The starting design is a 64-residue helical minibinder directed at adenylylsulfate kinase. Every structure and outcome described here is computed, and none has been measured in the laboratory.

Target sequence: MIVVICGPPGAGKTSIATRLRQALVLEYPTHTISLFHSDDYSRRTYERLYEEVRETGCDEIAIVDGTFYRRRWQTRFRSLSDVRVRFVYVTASLETCLARNRARAEADRIDEQGVHVVYREFSEPAADVRIDTDECSVSEAVERVVAAVRTWM

Starting binder sequence: MNLTPEQRRKVRQMLRFLHQESDAAAEMTEEELAEYLRNSGAASFNEGFEILVRILRRRDDAAQ

Computed backbone of the complex, before any changes:
Amino acid sequence: MIVVICGPPGAGKTSIATRLRQALVLEYPTHTISLFHSDDYSRRTYERLYEEVRETGCDEIAIVDGTFYRRRWQTRFRSLSDVRVRFVYVTASLETCLARNRARAEADRIDEQGVHVVYREFSEPAADVRIDTDECSVSEAVERVVAAVRTWM
Amino acid sequence: MNLTPEQRRKVRQMLRFLHQESDAAAEMTEEELAEYLRNSGAASFNEGFEILVRILRRRDDAAQ
């Protein structure tokens, strides 16, 4: 199974994805639980993420953390055969996303105009789960995603 | 024109976004982006960047 954690920069995707991996390792001890962050790739990020997960097997759960704001990458991941792909859309207000990006270490911070571009141009995907981190905690979000994974398994 | 340290940091953060989000920008250097922004004729780096993002999006879409 592939679980895509998508949404604007600063929405809380990485926190949710990291804690989701921790929770799924405990709940599915016979599965290999992998986590791939877009921020670990400097170039051709979504092509590299796609190649990491395209052959995910039935005894594996791959968590992918990235904006996926471009519809072409949402579509390409959904088109994978022989593997379940599920989308978790994580969002917050623009003001929250900007504030959290400013709070990042300088090496991890993106230019604020990039946050505006993603937020403005992001069409909300046909997501299997929607999380608004202005309305719930990361702990609550992780619980909701784990509950959804139980139904998808 | 000479870039201030603050402008160089901004260009670097803009390039990081372009490298992650656009395959067409994969080979773009910091110097190339700085030169583009300086020569774009736009009212600001933010405006020049927005124009560049749209150009790169069209090129990425055409390549699939």
């Amino acid at each position: 199974m592939i679980v895509v954690i998508c949404g604007p920069p600063g929405a809380g995707k990485t926190s949710i994805a990291t804690r989701l991996r921790q929770a799924l390792v405990l709940e599915y001890p016979t599965h290999t639980i992998s986590l791939f962050h877009s921020d670990d790739y400097s170039r051709r990020t979504y092509e590299r993420l796609y190649e990491e997960v395209r052959e995910t097997g039935c005894d594996e759960i791959a968590i992918v953390d990235g904006t996926f704001y471009r519809r072409r990458w949402q579509t390409r991941f959904r088109s994978l055969s022989d593997v379940r792909v599920r989308f978790v859309y994580v969002t917050a207000s623009l003001e929250t996303c900007l504030a959290r990006n400013r709070a990042r270490a300088e090496a991890d911070r993106i230019d604020e105009q990039g946050v505006h571009v993603v937020y403005r141009e992001f069409s909300e995907p046909a997501a299997d789960v929607r999380i608004d981190t202005d309305e719930c905690s990361v702990s609550e979000a992780v619980e909701r995603v784990v509950a959804a994974v139980r139904t998808w398994m | 024109m000479n870039l201030t340290p603050e402008q160089r940091r901004k260009v670097r953060q803009m390039l990081r976004f372009l490298h992650q989000e656009s395959d067409a920008a994969a080979e773009m250097t910091e110097e190339e982006l700085a030169e583009y922004l300086r020569n774009s004729g736009a009212a600001s780096f933010n405006e020049g960047f927005e124009i560049l993002v749209r150009i790169l999006r069209r090129r990425d879409d055409a390549a699939q």

The binder meets the target mainly through its first and third helices. Helix 1 sets Arg9 and Lys10 against the target's acidic Glu106 and Asp111, rests Phe17 on target Gly114, Val117 and Val118, and reaches target Thr67 with Glu21. The loop that follows lies by target Arg43, Arg44 and Arg72. Helix 3 runs from target Gln113 and Arg120 toward target Arg70 and Arg72.

Each candidate carries one or more mutations in the binder. It is made from, and compared with, the best design so far, called the reference. At first that is the starting design.

Arg16 in helix 1 only brushes target Asp39, Ala107 and Arg109. What does mutating Arg16 to Ser do?

Result: The candidate ranks worse. Serine makes no lasting contact with the target, so the arginine's reach or charge probably contributes more than its light touch suggests.

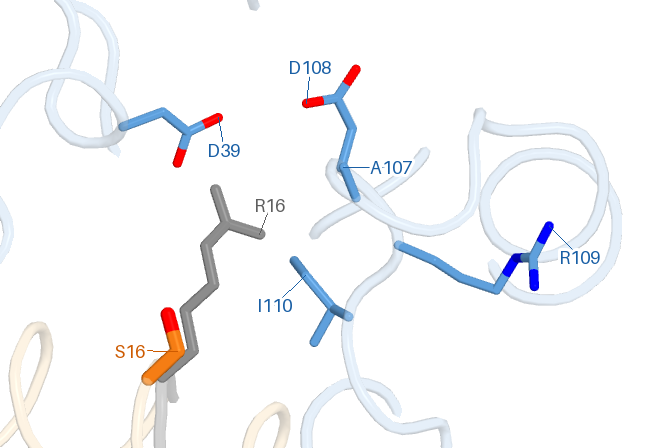
Arg16 to Ser near target Asp39, Ala107 and Arg109, with the old side chain gray, the new one orange and target residues blue. The close-ups each come from a single predicted structure, whose polar contacts are dashed; only those that persist from model to model count as bonds in the text.

Arg57 in helix 3 forms a salt bridge with target Glu121 and lies against the similarly charged target Arg70. How does reversing its charge, Arg57 to Glu, fare?

Result: It ranks better and becomes the reference. Glu57 hydrogen-bonds to target Tyr69 and stays against Arg70, while binder Arg16 gains a hydrogen bond to the backbone of target Ala107. Relieving the repulsion with target Arg70 seems to outweigh placing an acid near target Glu121.

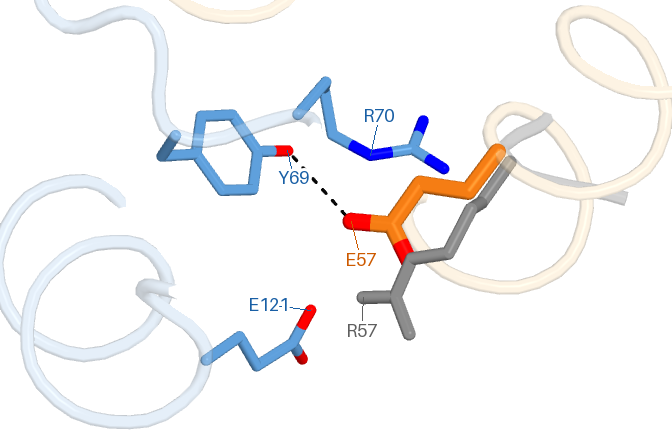
Arg57 to Glu among target Tyr69, Arg70 and Glu121.

In helix 1, Phe17 covers target Tyr69, Gly114, Val117 and Val118, and Glu21 hydrogen-bonds to target Thr67. What follows from Phe17 to Pro together with Glu21 to Pro?

Result: Predicted binding is far weaker, and the binder cannot be placed reliably. Proline lacks the backbone NH that a helix uses for hydrogen bonding, so these mutations probably distort helix 1 as well as removing interface side chains.

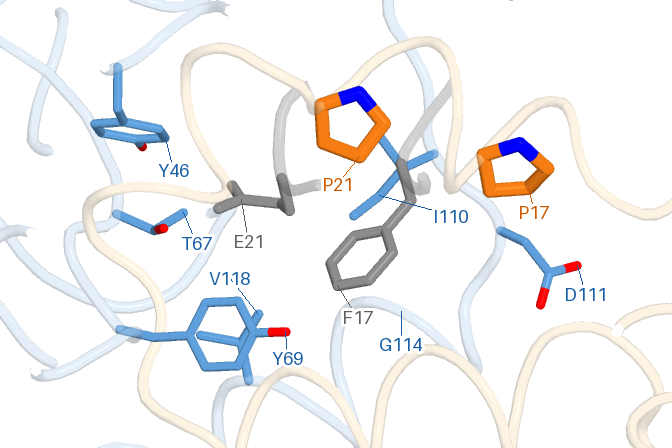
Phe17 to Pro and Glu21 to Pro, laid onto the reference pose by target Thr67, Tyr69, Gly114 and Val118.

Asn46 and Glu50 in helix 3 both hydrogen-bond to target Gln113, and Glu50 also touches target Val117 and pairs with target Arg120. Where do Asn46 to Asp and Glu50 to Asp leave the design?

Result: The pair ranks better, and both mutations are carried forward. Asp50 keeps the hydrogen bond and salt bridge but leaves target Val117, which binder Phe49 now touches. Asp46 rests on target Gln113 without its hydrogen bond, close to the negative target Asp111. The shorter acid at position 50 may let the helix settle more snugly, but neither mutation can be credited alone.

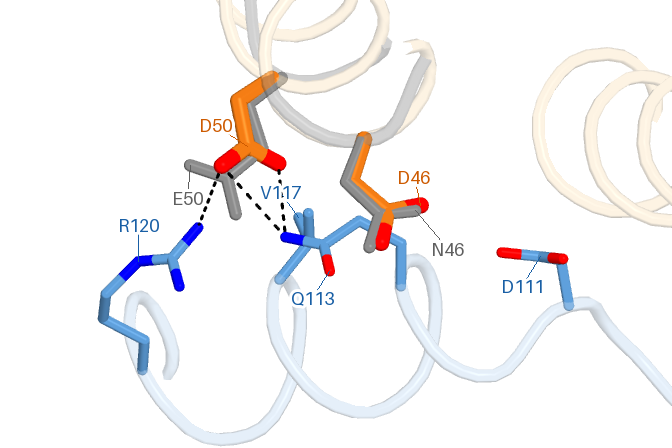
Asn46 to Asp and Glu50 to Asp with target Asp111, Gln113, Val117 and Arg120.

Binder Glu21 now lies against target Tyr46 and Tyr69 while bonding to Thr67, and Asp60 in helix 3 grazes target Arg70 and Arg72. What is the effect of Glu21 to Ala with Asp60 to Glu?

Result: This candidate ranks far worse. Glu60 forms salt bridges with both arginines, but Ala21 retains only target Tyr69, and binder Asp23 loses its bridge to target Arg72. Losing the hydrogen bond and packing of Glu21 is a plausible cause, though it is not tested separately.

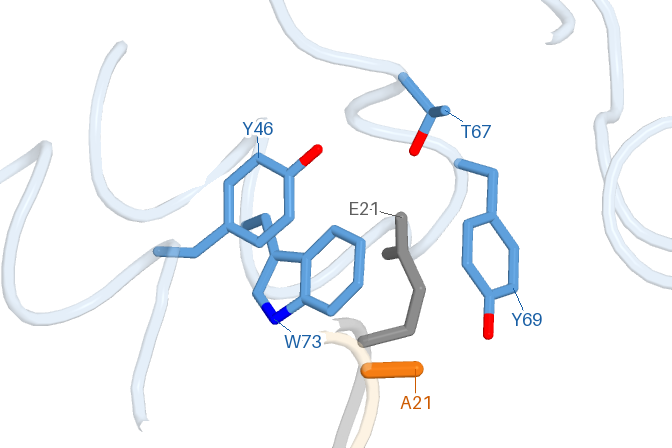
Glu21 to Ala among target Tyr46, Thr67, Tyr69 and Trp73.

Met14 in helix 1 leans on target Asp111. Does Met14 to Tyr change the ranking?

Result: It ranks worse. Tyr14 touches the same aspartate, and hydrogen bonds appear elsewhere, but binder Glu21 loses target Tyr46 and binder Phe49 loses target Val117. The rigid ring may nudge the binder out of its fit.

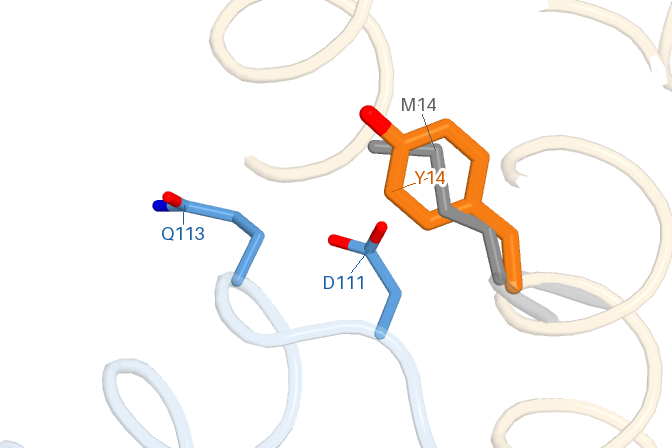
Met14 to Tyr beside target Asp111 and Gln113.

Binder Phe17 sits on the target patch around Gly114 and Val118, while binder Glu57 bonds to target Tyr69 and touches Arg70. How does Phe17 to Pro with Glu57 to Leu compare?

Result: The candidate is predicted to bind far more weakly. Pro17 touches only target Ile110, and Leu57 lies on target Val117, with a backbone hydrogen bond to Tyr69. Binder Arg9 also loses its salt bridge. The binder appears to shift, plausibly because both the ring and the acid are gone.

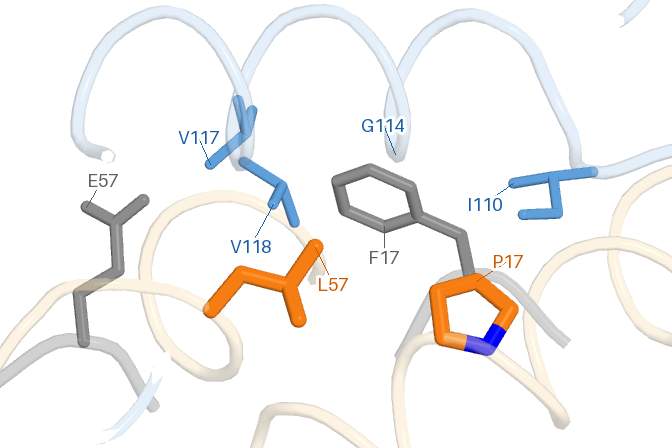
Phe17 to Pro and Glu57 to Leu near target Ile110, Gly114, Val117 and Val118, with the old binder laid onto the new pose.

Val53 in helix 3 makes glancing contact with target Tyr69 and Val117, a turn away from binder Glu57 and its hydrogen bond to that tyrosine. What comes of Val53 to Tyr plus Glu57 to Arg?

Result: It ranks far worse. Tyr53 hydrogen-bonds to target Tyr69, but binder Phe17 loses touch with that ring and binder Glu21 loses its bond to target Thr67. Arg57 again pairs with target Glu121 beside the positive Arg70. Crowding and restored repulsion may both contribute.

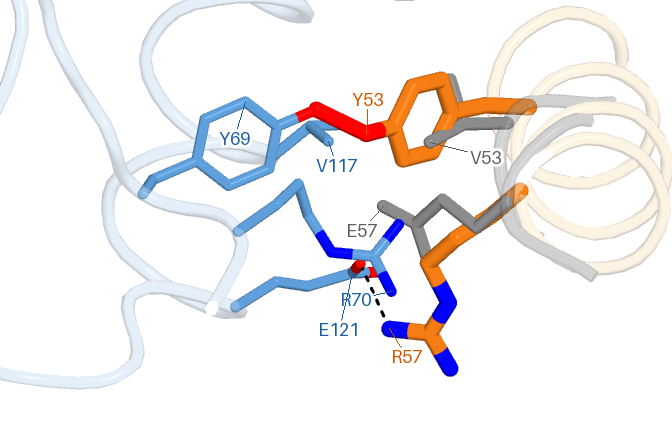
Val53 to Tyr and Glu57 to Arg with target Tyr69, Arg70, Val117 and Glu121.

Glu32 in helix 2 has no persistent contact with the target. What about Glu32 to Asp?

Result: The ranking is essentially unchanged, and the reference stays. Asp32 is also clear of the target and keeps the same charge, which probably explains the indifference.

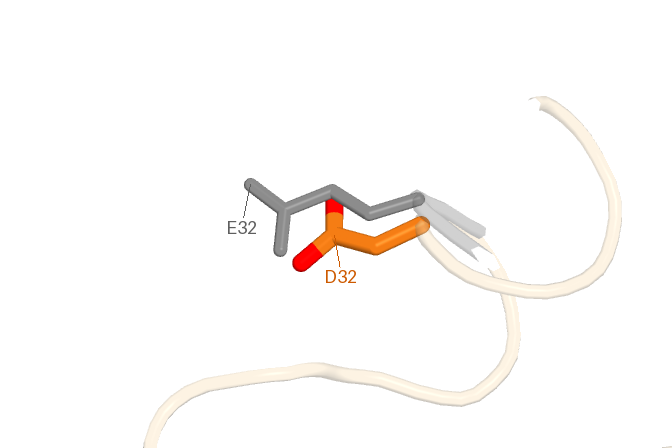
Glu32 to Asp, with no target residue near enough to draw.

Binder Phe17 and Glu57 both touch target Tyr69, with Phe17 also on the target's valines and Glu57 on its Arg70. How do Phe17 to Asn and Glu57 to His perform together?

Result: They rank far worse, and no dependable bound arrangement emerges. A small polar asparagine is likely a poor cover for a hydrophobic patch, and histidine offers target Arg70 no negative charge.

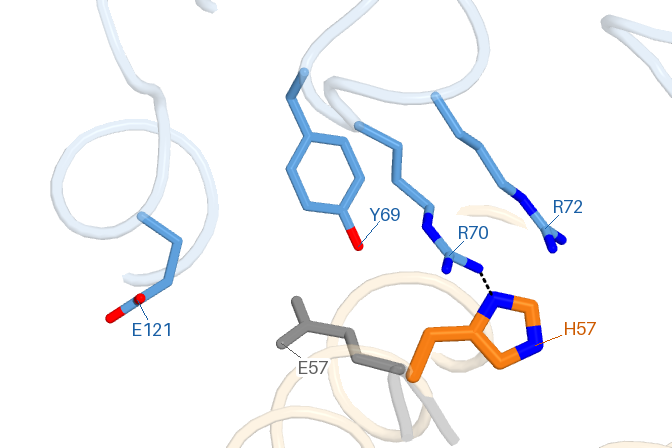
Glu57 to His near target Tyr69, Arg70, Arg72 and Glu121.

Asp60, late in helix 3, is only just in contact with target Arg70 and Arg72. What happens with Asp60 to Lys?

Result: Modelled binding is far weaker, and the binder's position becomes uncertain. Charges act at a distance, so a lysine near these arginines probably repels them even without close packing.

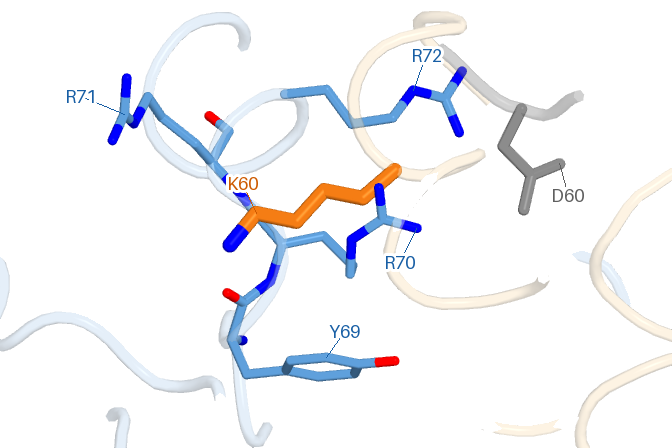
Asp60 to Lys, laid onto the reference pose near target Arg70, Arg71 and Arg72.

In helix 3, Phe49 rests on target Gln113 and Val117, and Val53 skims target Tyr69 and Val117. What do Phe49 to Tyr and Val53 to Ala bring?

Result: The combination ranks far worse. Tyr49 adds contact with target Gly114 and Ala53 touches target Val117, but binder Phe17 loses target Tyr69 and Val117, and binder Arg9 loses its salt bridge. Repacking helix 3 seems to come at the expense of helix 1.

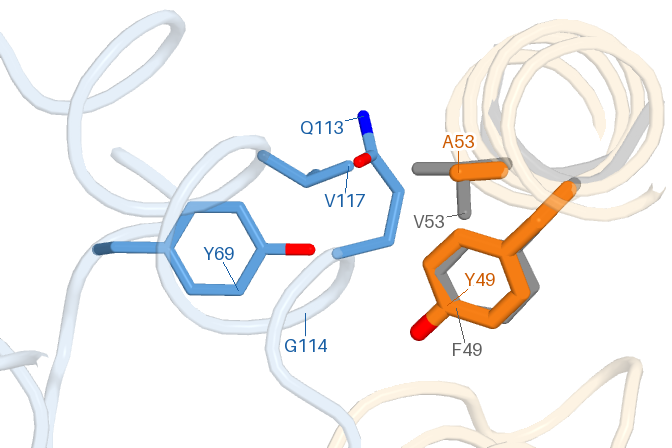
Phe49 to Tyr and Val53 to Ala against target Tyr69, Gln113, Gly114 and Val117.

Along helix 1, Arg9 forms a salt bridge with target Glu106 and His19 lies against target Arg43. How does Arg9 to Asn with His19 to Asp rank?

Result: Far worse, with no trustworthy placement on the target. An aspartate might seem suited to target Arg43, but any attraction apparently fails to repay the lost salt bridge and histidine packing. Either mutation could be responsible.

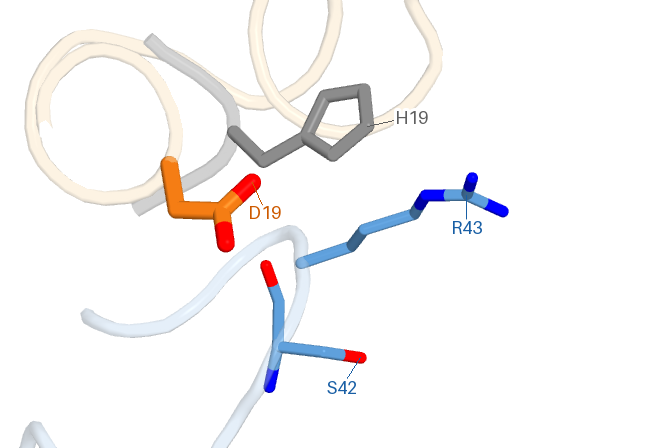
His19 to Asp, laid onto the reference pose beside target Ser42 and Arg43.

Lys10 in helix 1 pairs with target Asp111, and Glu27 in the following loop lightly touches target Arg44. What is expected from Lys10 to Ser and Glu27 to Arg?

Result: The candidate is expected to bind far more weakly. Ser10 replaces the salt bridge with a hydrogen bond, Arg27 finds no stable partner, and binder Phe17 and Phe49 both lose target Val117. Poorer charge matching at either site could be the cause.

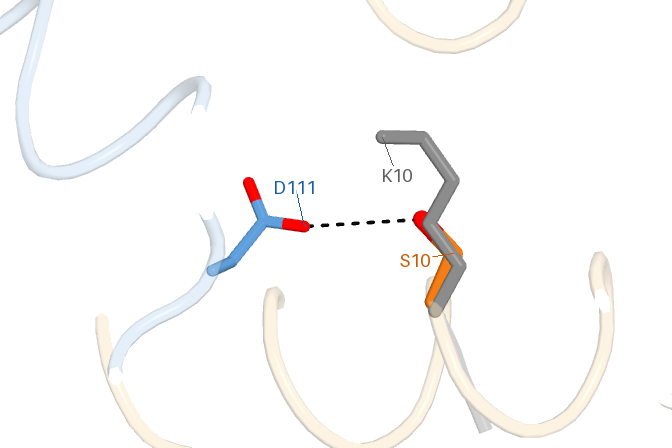
Lys10 to Ser beside target Asp111.

Binder Asp50 bonds to target Gln113 and pairs with Arg120, while binder Asp60 sits at the edge of target Arg70 and Arg72. What if both acids are replaced, Asp50 to Asn and Asp60 to His?

Result: The design ranks far worse. Asn50 keeps target Gln113 but loses the salt bridge. His60 hydrogen-bonds to target Arg72 and binder Arg54 pairs with target Glu121, yet these gains apparently cannot replace negative charge facing an arginine-rich surface.

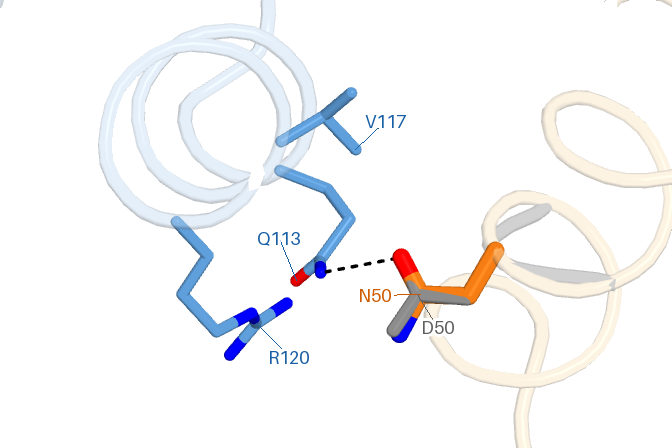
Asp50 to Asn with target Gln113, Val117 and Arg120.

Binder Arg16 lies loosely by target Ala107 and Arg109, and binder Glu27 by target Arg44. How do two aromatic replacements, Arg16 to Trp and Glu27 to Tyr, fare?

Result: Predicted binding is far weaker, and the binder has no clear seat on the target. Tryptophan may be too bulky for this site, and both mutations remove a charge, but their effects cannot be separated.

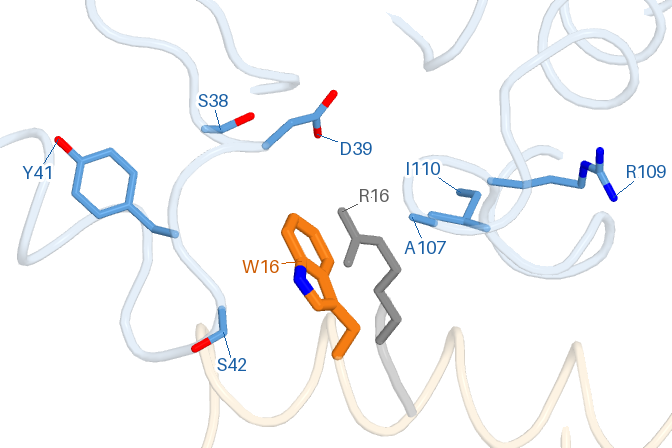
Arg16 to Trp, laid onto the reference pose near target Asp39, Ala107, Arg109 and Ile110.

What of Asp50 to Asn alone, changing the binder residue that bonds to target Gln113 and pairs with Arg120?

Result: This ranks far worse, and the complex is no longer predicted with confidence. Asparagine is nearly the size of aspartate, which points to the charge facing target Arg120 as the important feature.

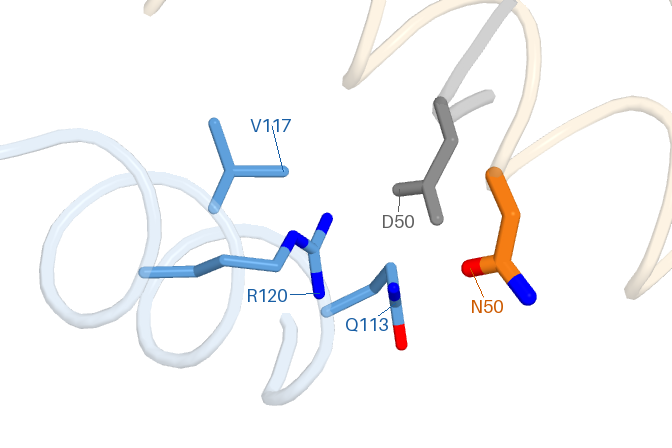
Asp50 to Asn, laid onto the reference pose by target Gln113, Val117 and Arg120.

Gln13 in helix 1 rests against target Ile110 and Asp111, while Phe45 in helix 3 makes no lasting target contact. What is the effect of Gln13 to Gly with Phe45 to Trp?

Result: The candidate is predicted to bind more tightly and becomes the reference. The backbone of Gly13 hydrogen-bonds to that of target Asp111. Binder Arg9 and Arg16 settle against target Glu106 and Ile110 respectively, and binder Gln20 bonds to target Asp39. Removing a side chain may let helix 1 approach more closely. Trp45 stays clear of the target but could act through the binder's fold, so the credit belongs to the pair.

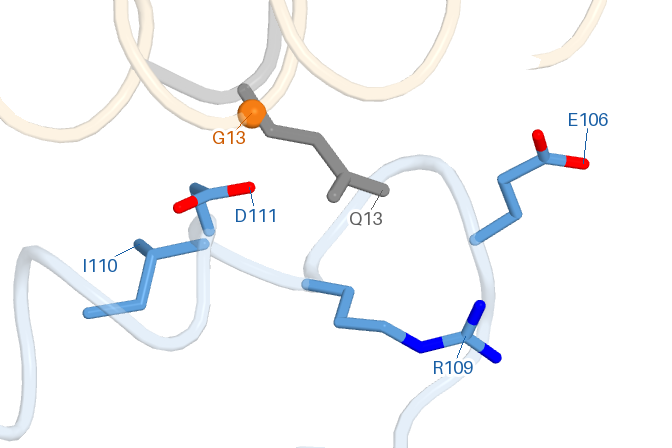
Gln13 to Gly beside target Glu106, Arg109, Ile110 and Asp111.

Binder Met14 touches target Asp111, and binder Asp50 engages target Gln113 and Arg120. Where does Met14 to Lys with Asp50 to Glu rank?

Result: It ranks far worse. Lys14 forms a salt bridge with target Asp111, but binder Lys10 loses its own bridge to that residue and binder Gly13 loses its backbone bond. Glu50 keeps both partners and adds target Val117. The new lysine may displace existing contacts, and the longer acid may fit less well.

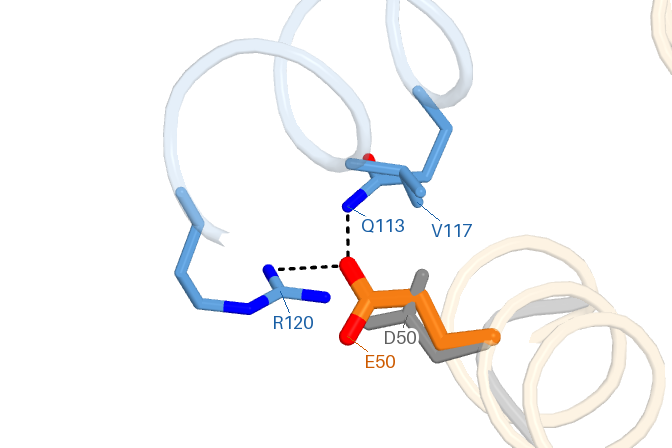
Asp50 to Glu with target Gln113, Val117 and Arg120.

The best design overall carries Gln13 to Gly, Phe45 to Trp, Asn46 to Asp, Glu50 to Asp and Arg57 to Glu. It ranks far better than the starting design, and its interface is predicted with confidence.

Final binder sequence: MNLTPEQRRKVRGMLRFLHQESDAAAEMTEEELAEYLRNSGAASWDEGFDILVRILERRDDAAQ

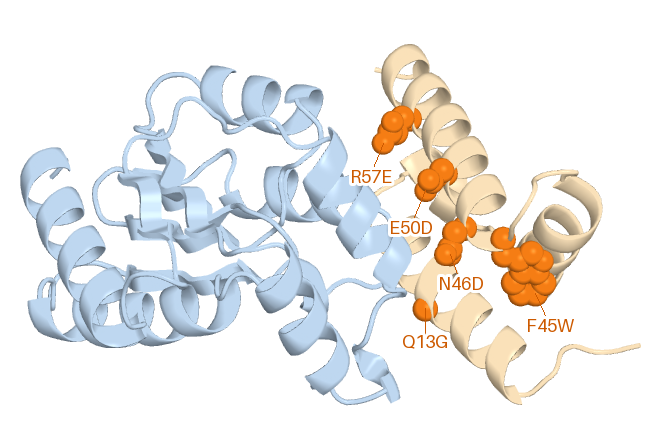
The final complex, with the target pale blue, the binder pale orange and the side chains that differ from the start as orange spheres.

The predictions favor a binder with a hydrophobic centre and matched charges around it. Binder Phe17 covers target Tyr69, Ile110, Gly114, Val117 and Val118, with binder Phe49 and Val53 nearby. Helix 3 does best with acids facing the target's arginines: Asp50 toward target Arg120, Glu57 toward target Arg70, and Asp60 near target Arg70 and Arg72. Single mutations support all three choices.

On helix 1, arginine is preferred to serine at position 16, and methionine to tyrosine at 14. Paired mutations suggest, less firmly, keeping positive Arg9 and Lys10 opposite target Glu106 and Asp111, a tiny residue at 13 where the backbones meet, and Glu21 reaching target Thr67. The predictions disfavor proline within helix 1, positive charge beside target Arg70, and new contacts won at the expense of established ones.